# Designing a minibinder against a group II intron maturase domain

The target is a group II intron maturase-specific domain-containing protein from Actinomycetes.

Target sequence: MGFRLQWRRKQGTNKWYVYTFVSHQAIRTVRAKIRALTPRTSQQDLQSVLRRLNAITHGWASYFKHAVAQRTFDSLDHFTWCRVIRMLWKRHRWTWSDIRRRYTTPIGQWLPITAGGTELKRVAAIPITRYRYRGNKIPNPWTPAHT

Starting binder, the first baseline: MSRIEELKEIFLRAYRFMLRTGNGEEAMDNFMDLFLDFFDEVNEDDDDDDDDDDEDVEESIILFDLFEFFMSVLERAAEEQRRRN

The predicted pose of the binder on its target:
């Protein structure tokens, strides 16, 4: 169902848990949907593109927000950003300096891409509440099975 | 060639162009153009990888961090060229 299971020791403890991670298939699938919305030569209204991107990415992220997913969400945000930047660059003939001026603060922090009051939302900003299972309830290579 | 080595080559091409021509703005645009194509290919679903850890996710994050670092190097160098002129 788009998840994979791994035994991991919780940081700062000696307790083992079974964690869920996002599968590679689930990542490939959402990237394909993002590609379909962001062709290089898109003539679609940017606000409409951002709304559709937000809907797809947040729906996907809501499904996975209980997994070990922070780095996966970061990676997806990078991919989405690059796709949108490509569209803006081709559409407006912007330079990199134009992109920096529009989308960073004076100290270089990135600002959200916006169009018509719609912001490209980061899925990495969604709070992750991991479900985890105590390792002593599920056998691992180092814990004898209950007989 | 590793993906990191490919990105280094893309960066070096832009940096040498800037040194040769003095055109930092075009160097940054060239690097951005090549990076966007490169990064799209890195994230393309083209291989069956049962290596099942987070290596692909980690590589993507590292490559994007390197892009930001390399671009910051180009930006600083371009700014220094403008100050000298």
């Amino acid at each position: 169902m788009g998840f994979r299971l791994q035994w991991r020791r919780k940081q700062g403890t000696n307790k083992w848990y079974v964690y869920t991670f996002v599968s590679h298939q689930a990542i490939r699938t959402v990237r394909a949907k993002i590609r379909a919305l962001t062709p290089r030569t898109s003539q679609q209204d940017l606000q409409s593109v951002l709304r559709r991107l937000n809907a797809i990415t947040h729906g996907w992220a809501s499904y996975f927000k209980h997994a070990v997913a922070q780095r996966t969400f970061d990676s997806l945000d990078h991919f989405t950003w690059c796709r949108v930047i490509r569209m803006l660059w081709k559409r407006h003939r912007w330079t990199w300096s134009d992109i920096r001026r529009r989308y960073t603060t004076p100290i270089g922090q990135w600002l959200p891409i916006t169009a018509g009051g719609t912001e490209l939302k980061r899925v990495a900003a969604i709070p992750i509440t991991r479900y985890r299972y105590r390792g002593n309830k599920i056998p691992n290579p180092w814990t004898p099975a209950h007989t | 060639m590793s993906r990191i080595e490919e990105l280094k080559e893309i960066f070096l091409r832009a940096y040498r162009f800037m040194l040769r021509t003095g055109n930092g703005e075009e160097a940054m645009d060239n690097f951005m153009d090549l990076f966007l194509d490169f990064f799209d290919e890195v994230n393309e679903d083209d291989d069956d990888d049962d290596d099942d850890d987070d290596e692909d996710v980690e590589e993507s994050i590292i490559l994007f961090d390197l892009f930001e670092f390399f671009m910051s190097v180009l930006e600083r160098a371009a700014e220094e060229q403008r100050r000298r002129n």

All structures and outcomes here are computed predictions, not measurements.

## Step 1: D37S/E75D

Asp37, in binder helix 2, forms salt bridges with target Arg40 and Arg86. Glu75, in binder helix 3, pairs with target Arg100 and hydrogen-bonds to Trp96. The binder bearing D37S/E75D is predicted to fall far below the baseline.

Ser37 keeps no steady contact, and Asp75 meets target Trp96 and Ser97 in a shifted pose. Lost charge pairing is a plausible cause, though either substitution could be responsible.

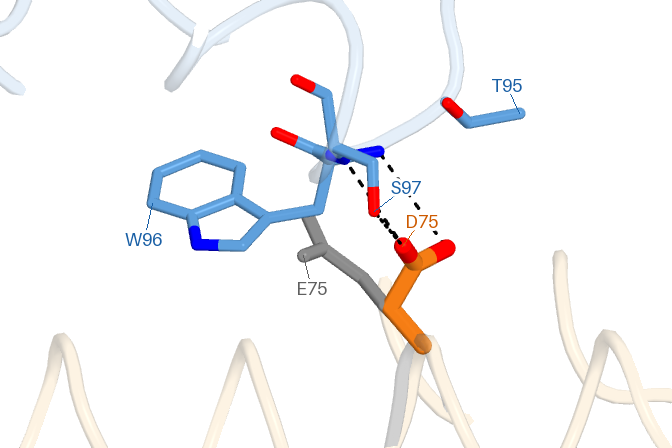
E75D beside target Thr95, Trp96 and Ser97, with the old side chain gray, the new one orange and target residues blue. In every panel, a dashed line is a polar contact in that particular model; the discussion ignores those that don't recur across predictions.

## Step 2: L36Y

Binder Leu36, in helix 2, nestles against target Cys82, Arg86 and Trp89. Relative to the baseline, L36Y is predicted to be highly detrimental to binding.

The variant cannot be placed reliably on the target, so its contacts are unknown. Tyrosine's rigid ring and polar tip may not fit where leucine does.

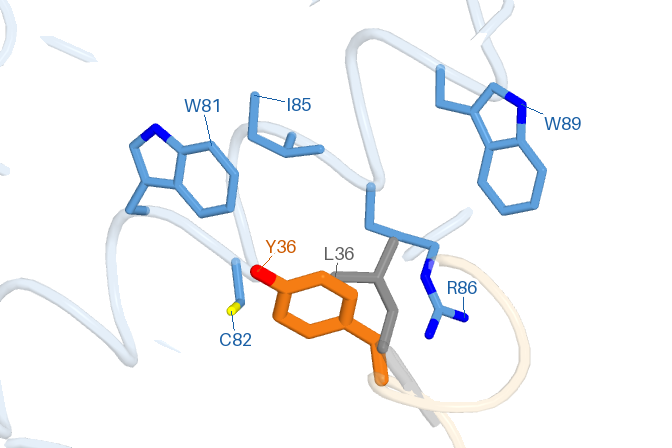
L36Y overlaid on the earlier pose, near target Cys82, Ile85, Arg86 and Trp89.

## Step 3: D37L/E58D

This step replaces binder Asp37, the partner of target Arg40 and Arg86, and shortens binder Glu58, which pairs with target Arg71 from helix 3. D37L/E58D merits attention because it sharply impairs predicted binding.

The pose shifts and Leu37 finds no lasting partner. Asp58 still touches target Arg71 but loses the salt bridge and lies near the negatively charged Asp74. Both substitutions appear to sacrifice favorable electrostatics.

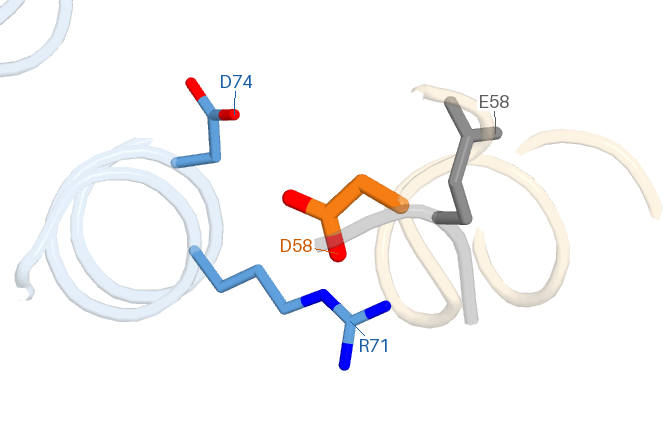
E58D with target Arg71 and Asp74.

## Step 4: D52N/I61W

In binder helix 3, Asp52 hydrogen-bonds through its backbone to target Arg4, while Ile61 rests against target Arg71 and Ser75. The binder bearing D52N/I61W is computed to underperform the baseline by a wide margin.

Asn52 only grazes target Arg8, and Trp61 contacts target Asp74 and His78. The indole may be too bulky for isoleucine's place, although the lost hydrogen bond could also matter.

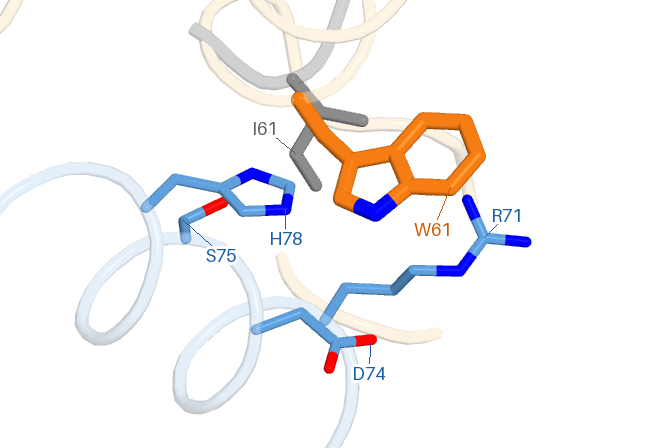
I61W among target Arg71, Asp74, Ser75 and His78.

## Step 5: E25Y/I61R

Binder Glu25, in helix 2, hydrogen-bonds to target Ser97, and binder Ile61 lies against target Arg71 and Ser75. E25Y/I61R is expected to weaken binding greatly relative to the baseline.

The binder adopts a different pose, with Tyr25 against target Trp89 and Arg93, and Arg61 paired with target Asp74. These attractive contacts apparently fail to compensate for abandoning the original arrangement.

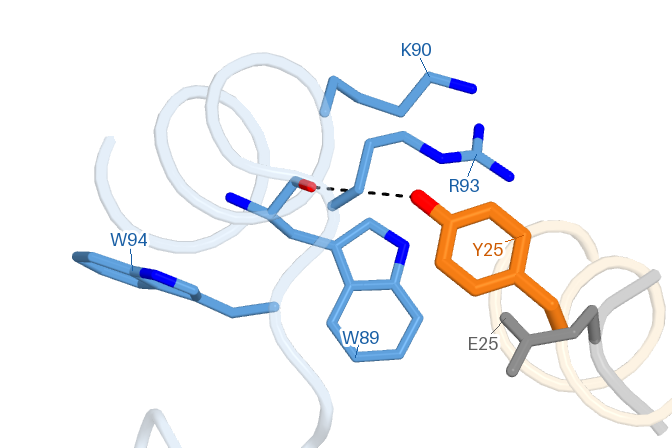
E25Y in the new pose, near target Trp89, Lys90, Arg93 and Trp94.

## Step 6: F64L

Binder Phe64 projects from helix 3 onto target His78, Trp81 and Cys82. F64L is instructive because this one substitution severely impairs modelled binding.

Leu64 scarcely reaches target Trp81 and Cys82. The pose shifts, and binder Glu25, Met28 and Asp29 lose contacts around target Trp96. Hydrophobicity alone seems insufficient here, and the ring's size and flat face probably help seat the binder.

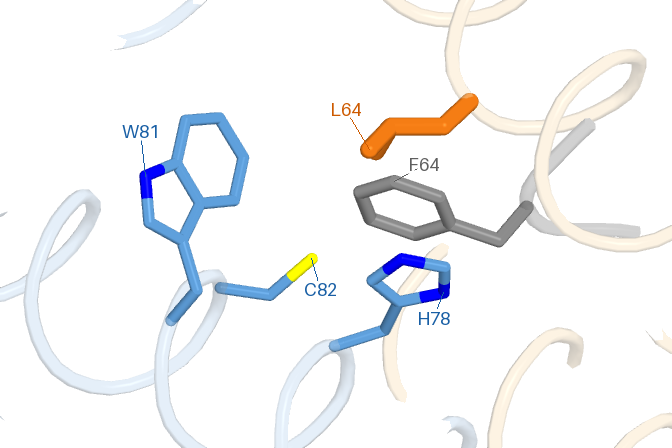
F64L facing target His78, Trp81 and Cys82.

## Step 7: D53L/V57I

Early in binder helix 3, Asp53 makes a backbone hydrogen bond to target His24, and Val57 touches target Arg71. The binder bearing D53L/V57I is predicted to outperform the baseline, and both substitutions are carried forward.

Leu53 lies against target Arg4, Ser23, His24 and Ile27, while Ile57 reaches target Ser75 as well as Arg71. Binder Asp54 gains a salt bridge to target Arg8, and binder Ile61 meets target His78. Fuller nonpolar packing probably helps, but the two contributions cannot be separated.

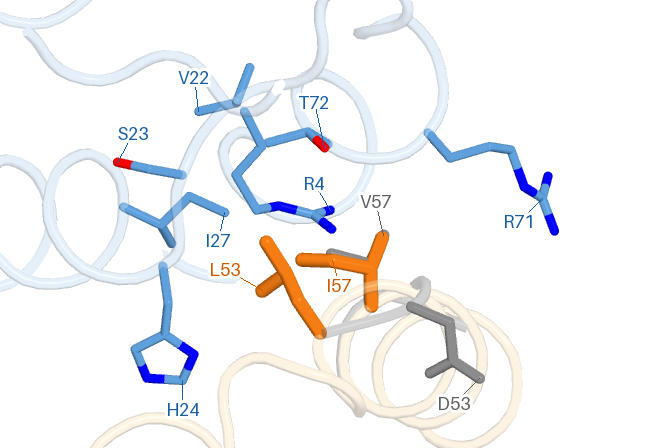
D53L/V57I with target Arg4, Ser23, His24, Ile27 and Arg71.

## Step 8: M32N/D40Y

In binder helix 2, Met32 contacts target Trp96 and Ile99, while Asp40 forms salt bridges with target Arg35, Arg83 and Arg86. Relative to the new baseline, M32N/D40Y is predicted to be very damaging to binding.

No dependable pose emerges to explain the result. Chemically, the pair removes both a hydrophobic contact and a charge suited to the arginine cluster, and either loss could be costly.

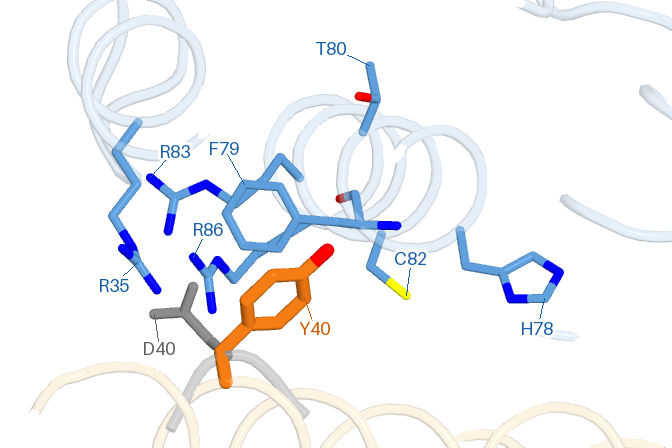
D40Y overlaid on the earlier pose, near target Arg35, Phe79, Arg83 and Arg86.

## Step 9: F64L

F64L is now made on the baseline containing Leu53 and Ile57, where binder Phe64 still meets target His78, Trp81 and Cys82. The repeat is informative because predicted binding again drops steeply.

Leu64 retains only target His78, the pose shifts, and the same helix 2 contacts around target Trp96 disappear. Better packing elsewhere apparently does not relieve the need for the ring.

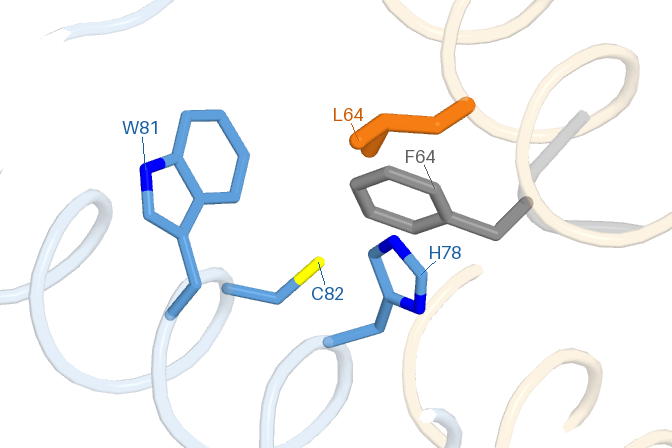
F64L beside target His78, Trp81 and Cys82.

## Step 10: I57S/M71A

Along binder helix 3, Ile57 touches target Arg71 and Ser75, and Met71 leans on target Trp96. The binder bearing I57S/M71A is computed to trail far behind the baseline.

Ser57 keeps only target Arg71, Ala71 has no persistent contact, and binder Leu53 loses target Ser23 and Ile27. The smaller side chains probably leave too little nonpolar surface against the target.

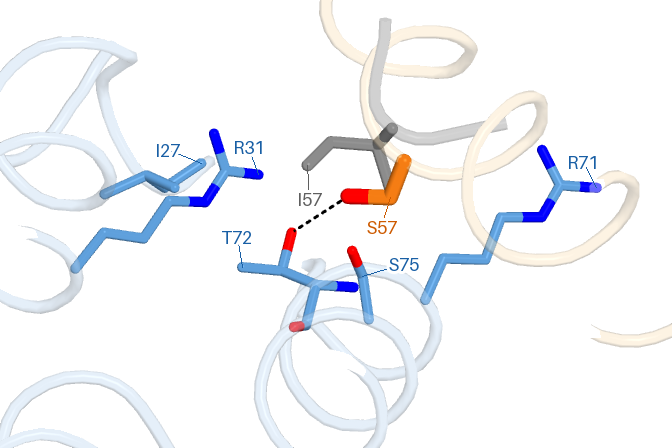
I57S near target Ile27, Arg71, Thr72 and Ser75.

## Step 11: F39K

Binder Phe39, in helix 2, covers target His78 and Cys82. Compared with the baseline, F39K is expected to be strongly detrimental to binding.

Lys39 merely brushes target Cys82. The likely cost is lost aromatic packing, perhaps compounded by bringing a positive charge to an arginine-rich surface.

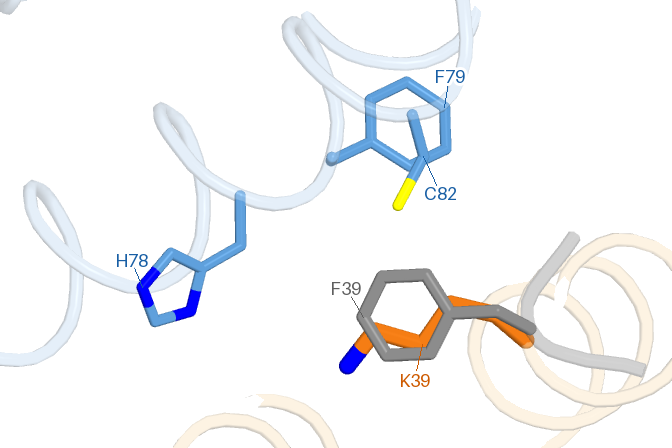
F39K with target His78, Phe79 and Cys82.

## Step 12: D45E/D56E

Binder Asp45, in the loop between helices 2 and 3, and binder Asp56, in helix 3, each make only glancing contact with target His24. D45E/D56E is worth noting because it hardly moves predicted binding, and it is not retained.

Glu56 hydrogen-bonds to target His24, while Glu45 has no steady partner. Both keep their negative charge, and side-chain length seems to matter little at these peripheral positions.

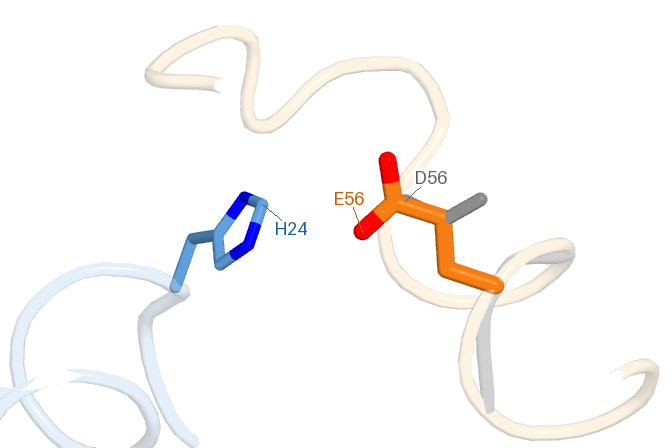
D56E next to target His24.

## Step 13: D40H

Binder Asp40, paired with target Arg35, Arg83 and Arg86, is now replaced on its own. The binder bearing D40H is predicted to perform far worse than the baseline.

His40 touches target Arg86 but forms none of the salt bridges. A mostly neutral imidazole probably cannot stand in for a carboxylate among arginines, a reading also consistent with the tyrosine in step 8.

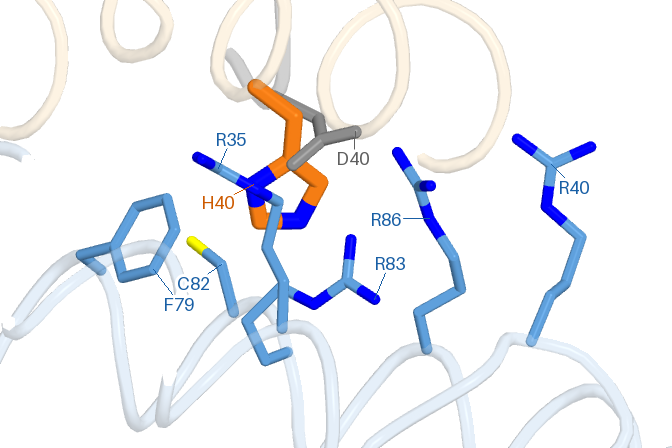
D40H among target Arg35, Arg40, Arg83 and Arg86.

## Step 14: D33V

Binder Asp33, in helix 2, sits against target Trp89. Relative to the baseline, D33V is predicted to benefit binding, and it is carried forward.

Val33 touches the same tryptophan. Elsewhere, binder Leu36 reaches target Ile85, and binder Asp46 engages target His24 and Arg31. Valine probably suits the indole better than aspartate, whose charge is costly to remove from water.

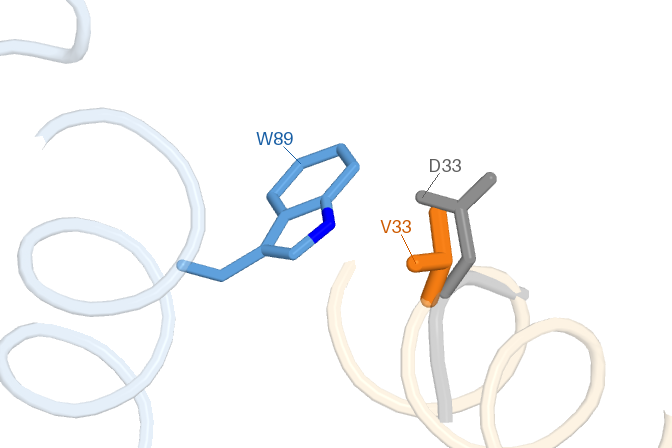
D33V against target Trp89.

## Step 15: N43H/D54N

Binder Asn43, late in helix 2, hydrogen-bonds to target Arg31 and touches Phe79. Binder Asp54 pairs with target Arg4 and Arg8. N43H/D54N is of interest because modelled binding stays about the same, leaving the baseline in place.

His43 remains against target Arg31 and Phe79 without the hydrogen bonds, and Asn54 loses the salt bridges. These links may be dispensable, or a regained bridge between binder Asp40 and target Arg86 may compensate.

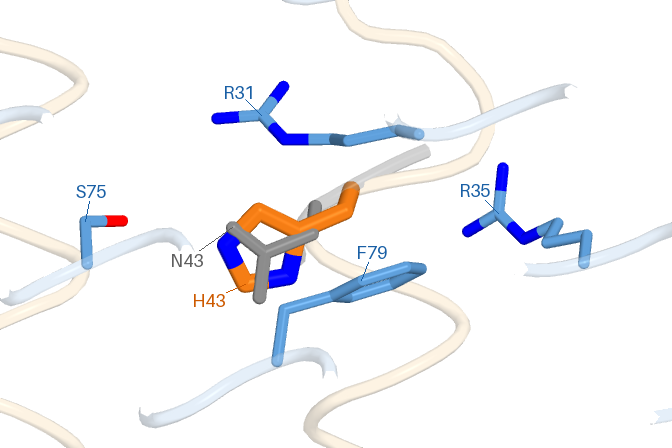
N43H with target Arg31, Arg35, Ser75 and Phe79.

## Step 16: E44R/M71F

Binder Glu44 touches target Arg35 from the end of helix 2, and binder Met71 contacts target Trp96. The binder bearing E44R/M71F is predicted to underperform the baseline.

Phe71 meets target Trp96 and Arg100, but Arg44 hardly reaches target Arg35, and binder Asp46 loses its hold on target His24 and Arg31. Charge reversal beside an arginine may be responsible, though the stiffer ring could contribute.

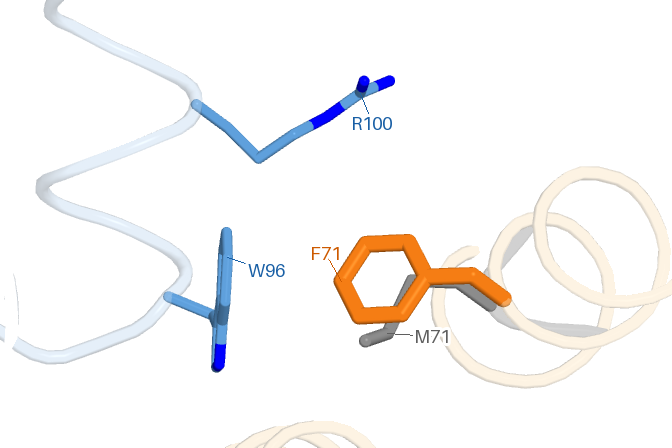
M71F beside target Trp96 and Arg100.

## Step 17: D47S/L53V

Binder Asp47, in the loop, hydrogen-bonds through its backbone to target His24. Binder Leu53 contacts target Ser23, His24 and Ile27. D47S/L53V is expected to be roughly neutral for binding relative to the baseline, and it is not kept.

Ser47 preserves the backbone bond, and Val53 touches target Arg4 and His24. A smaller hydrophobic residue may therefore suffice at binder position 53.

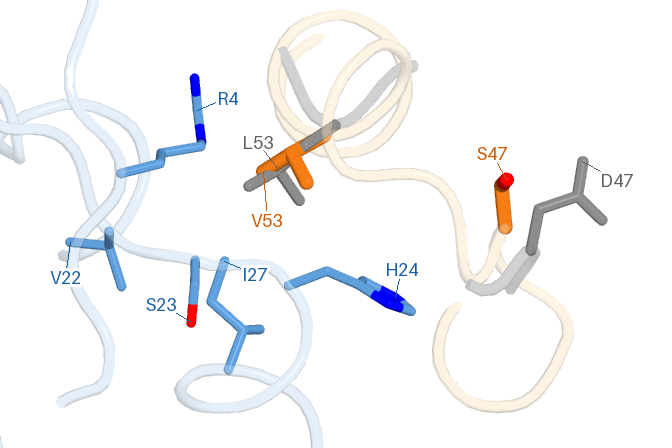
D47S/L53V near target Arg4, Ser23, His24 and Ile27.

## The final design

The best design carries D33V/D53L/V57I. It is predicted to bind far better than the starting binder, with a confidently modelled interface.

Final sequence: MSRIEELKEIFLRAYRFMLRTGNGEEAMDNFMVLFLDFFDEVNEDDDDDDDDLDEDIEESIILFDLFEFFMSVLERAAEEQRRRN

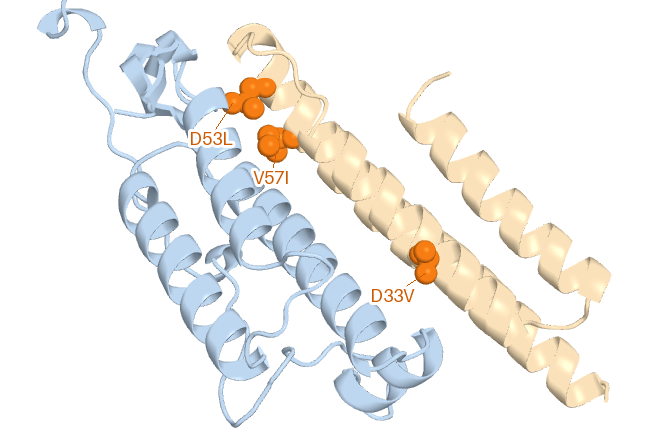
The final complex, with the target pale blue, the binder pale orange and the D33V/D53L/V57I side chains as orange spheres.

## What this target wants from a binder

The predictions favor a hydrophobic center on two binder helices: Leu36, Phe39 and Phe64 against the target helix bearing His78, Trp81 and Cys82. Single substitutions argue against tyrosine at 36, lysine at 39 and leucine at 64.

Around that center, they favor acidic side chains facing the target's arginines. Binder Asp40, paired with target Arg35 and Arg83, has the clearest support. Binder Asp37, Glu58 and Glu75 also look worth keeping, although each is changed only alongside another residue.

The predicted gains come from aliphatic residues: binder Val33 against target Trp89 and, as a pair, binder Leu53 and Ile57 near target His24 and Arg71. Paired substitutions also suggest retaining binder Met32 and Met71 around target Trp96, and avoiding tryptophan or arginine in place of binder Ile61.

Binder positions 43, 45, 47, 54 and 56 tolerate the polar replacements tried. Elsewhere, the predictions favor preserving side-chain shape and acidic partners, and avoiding added positive charge against this basic surface.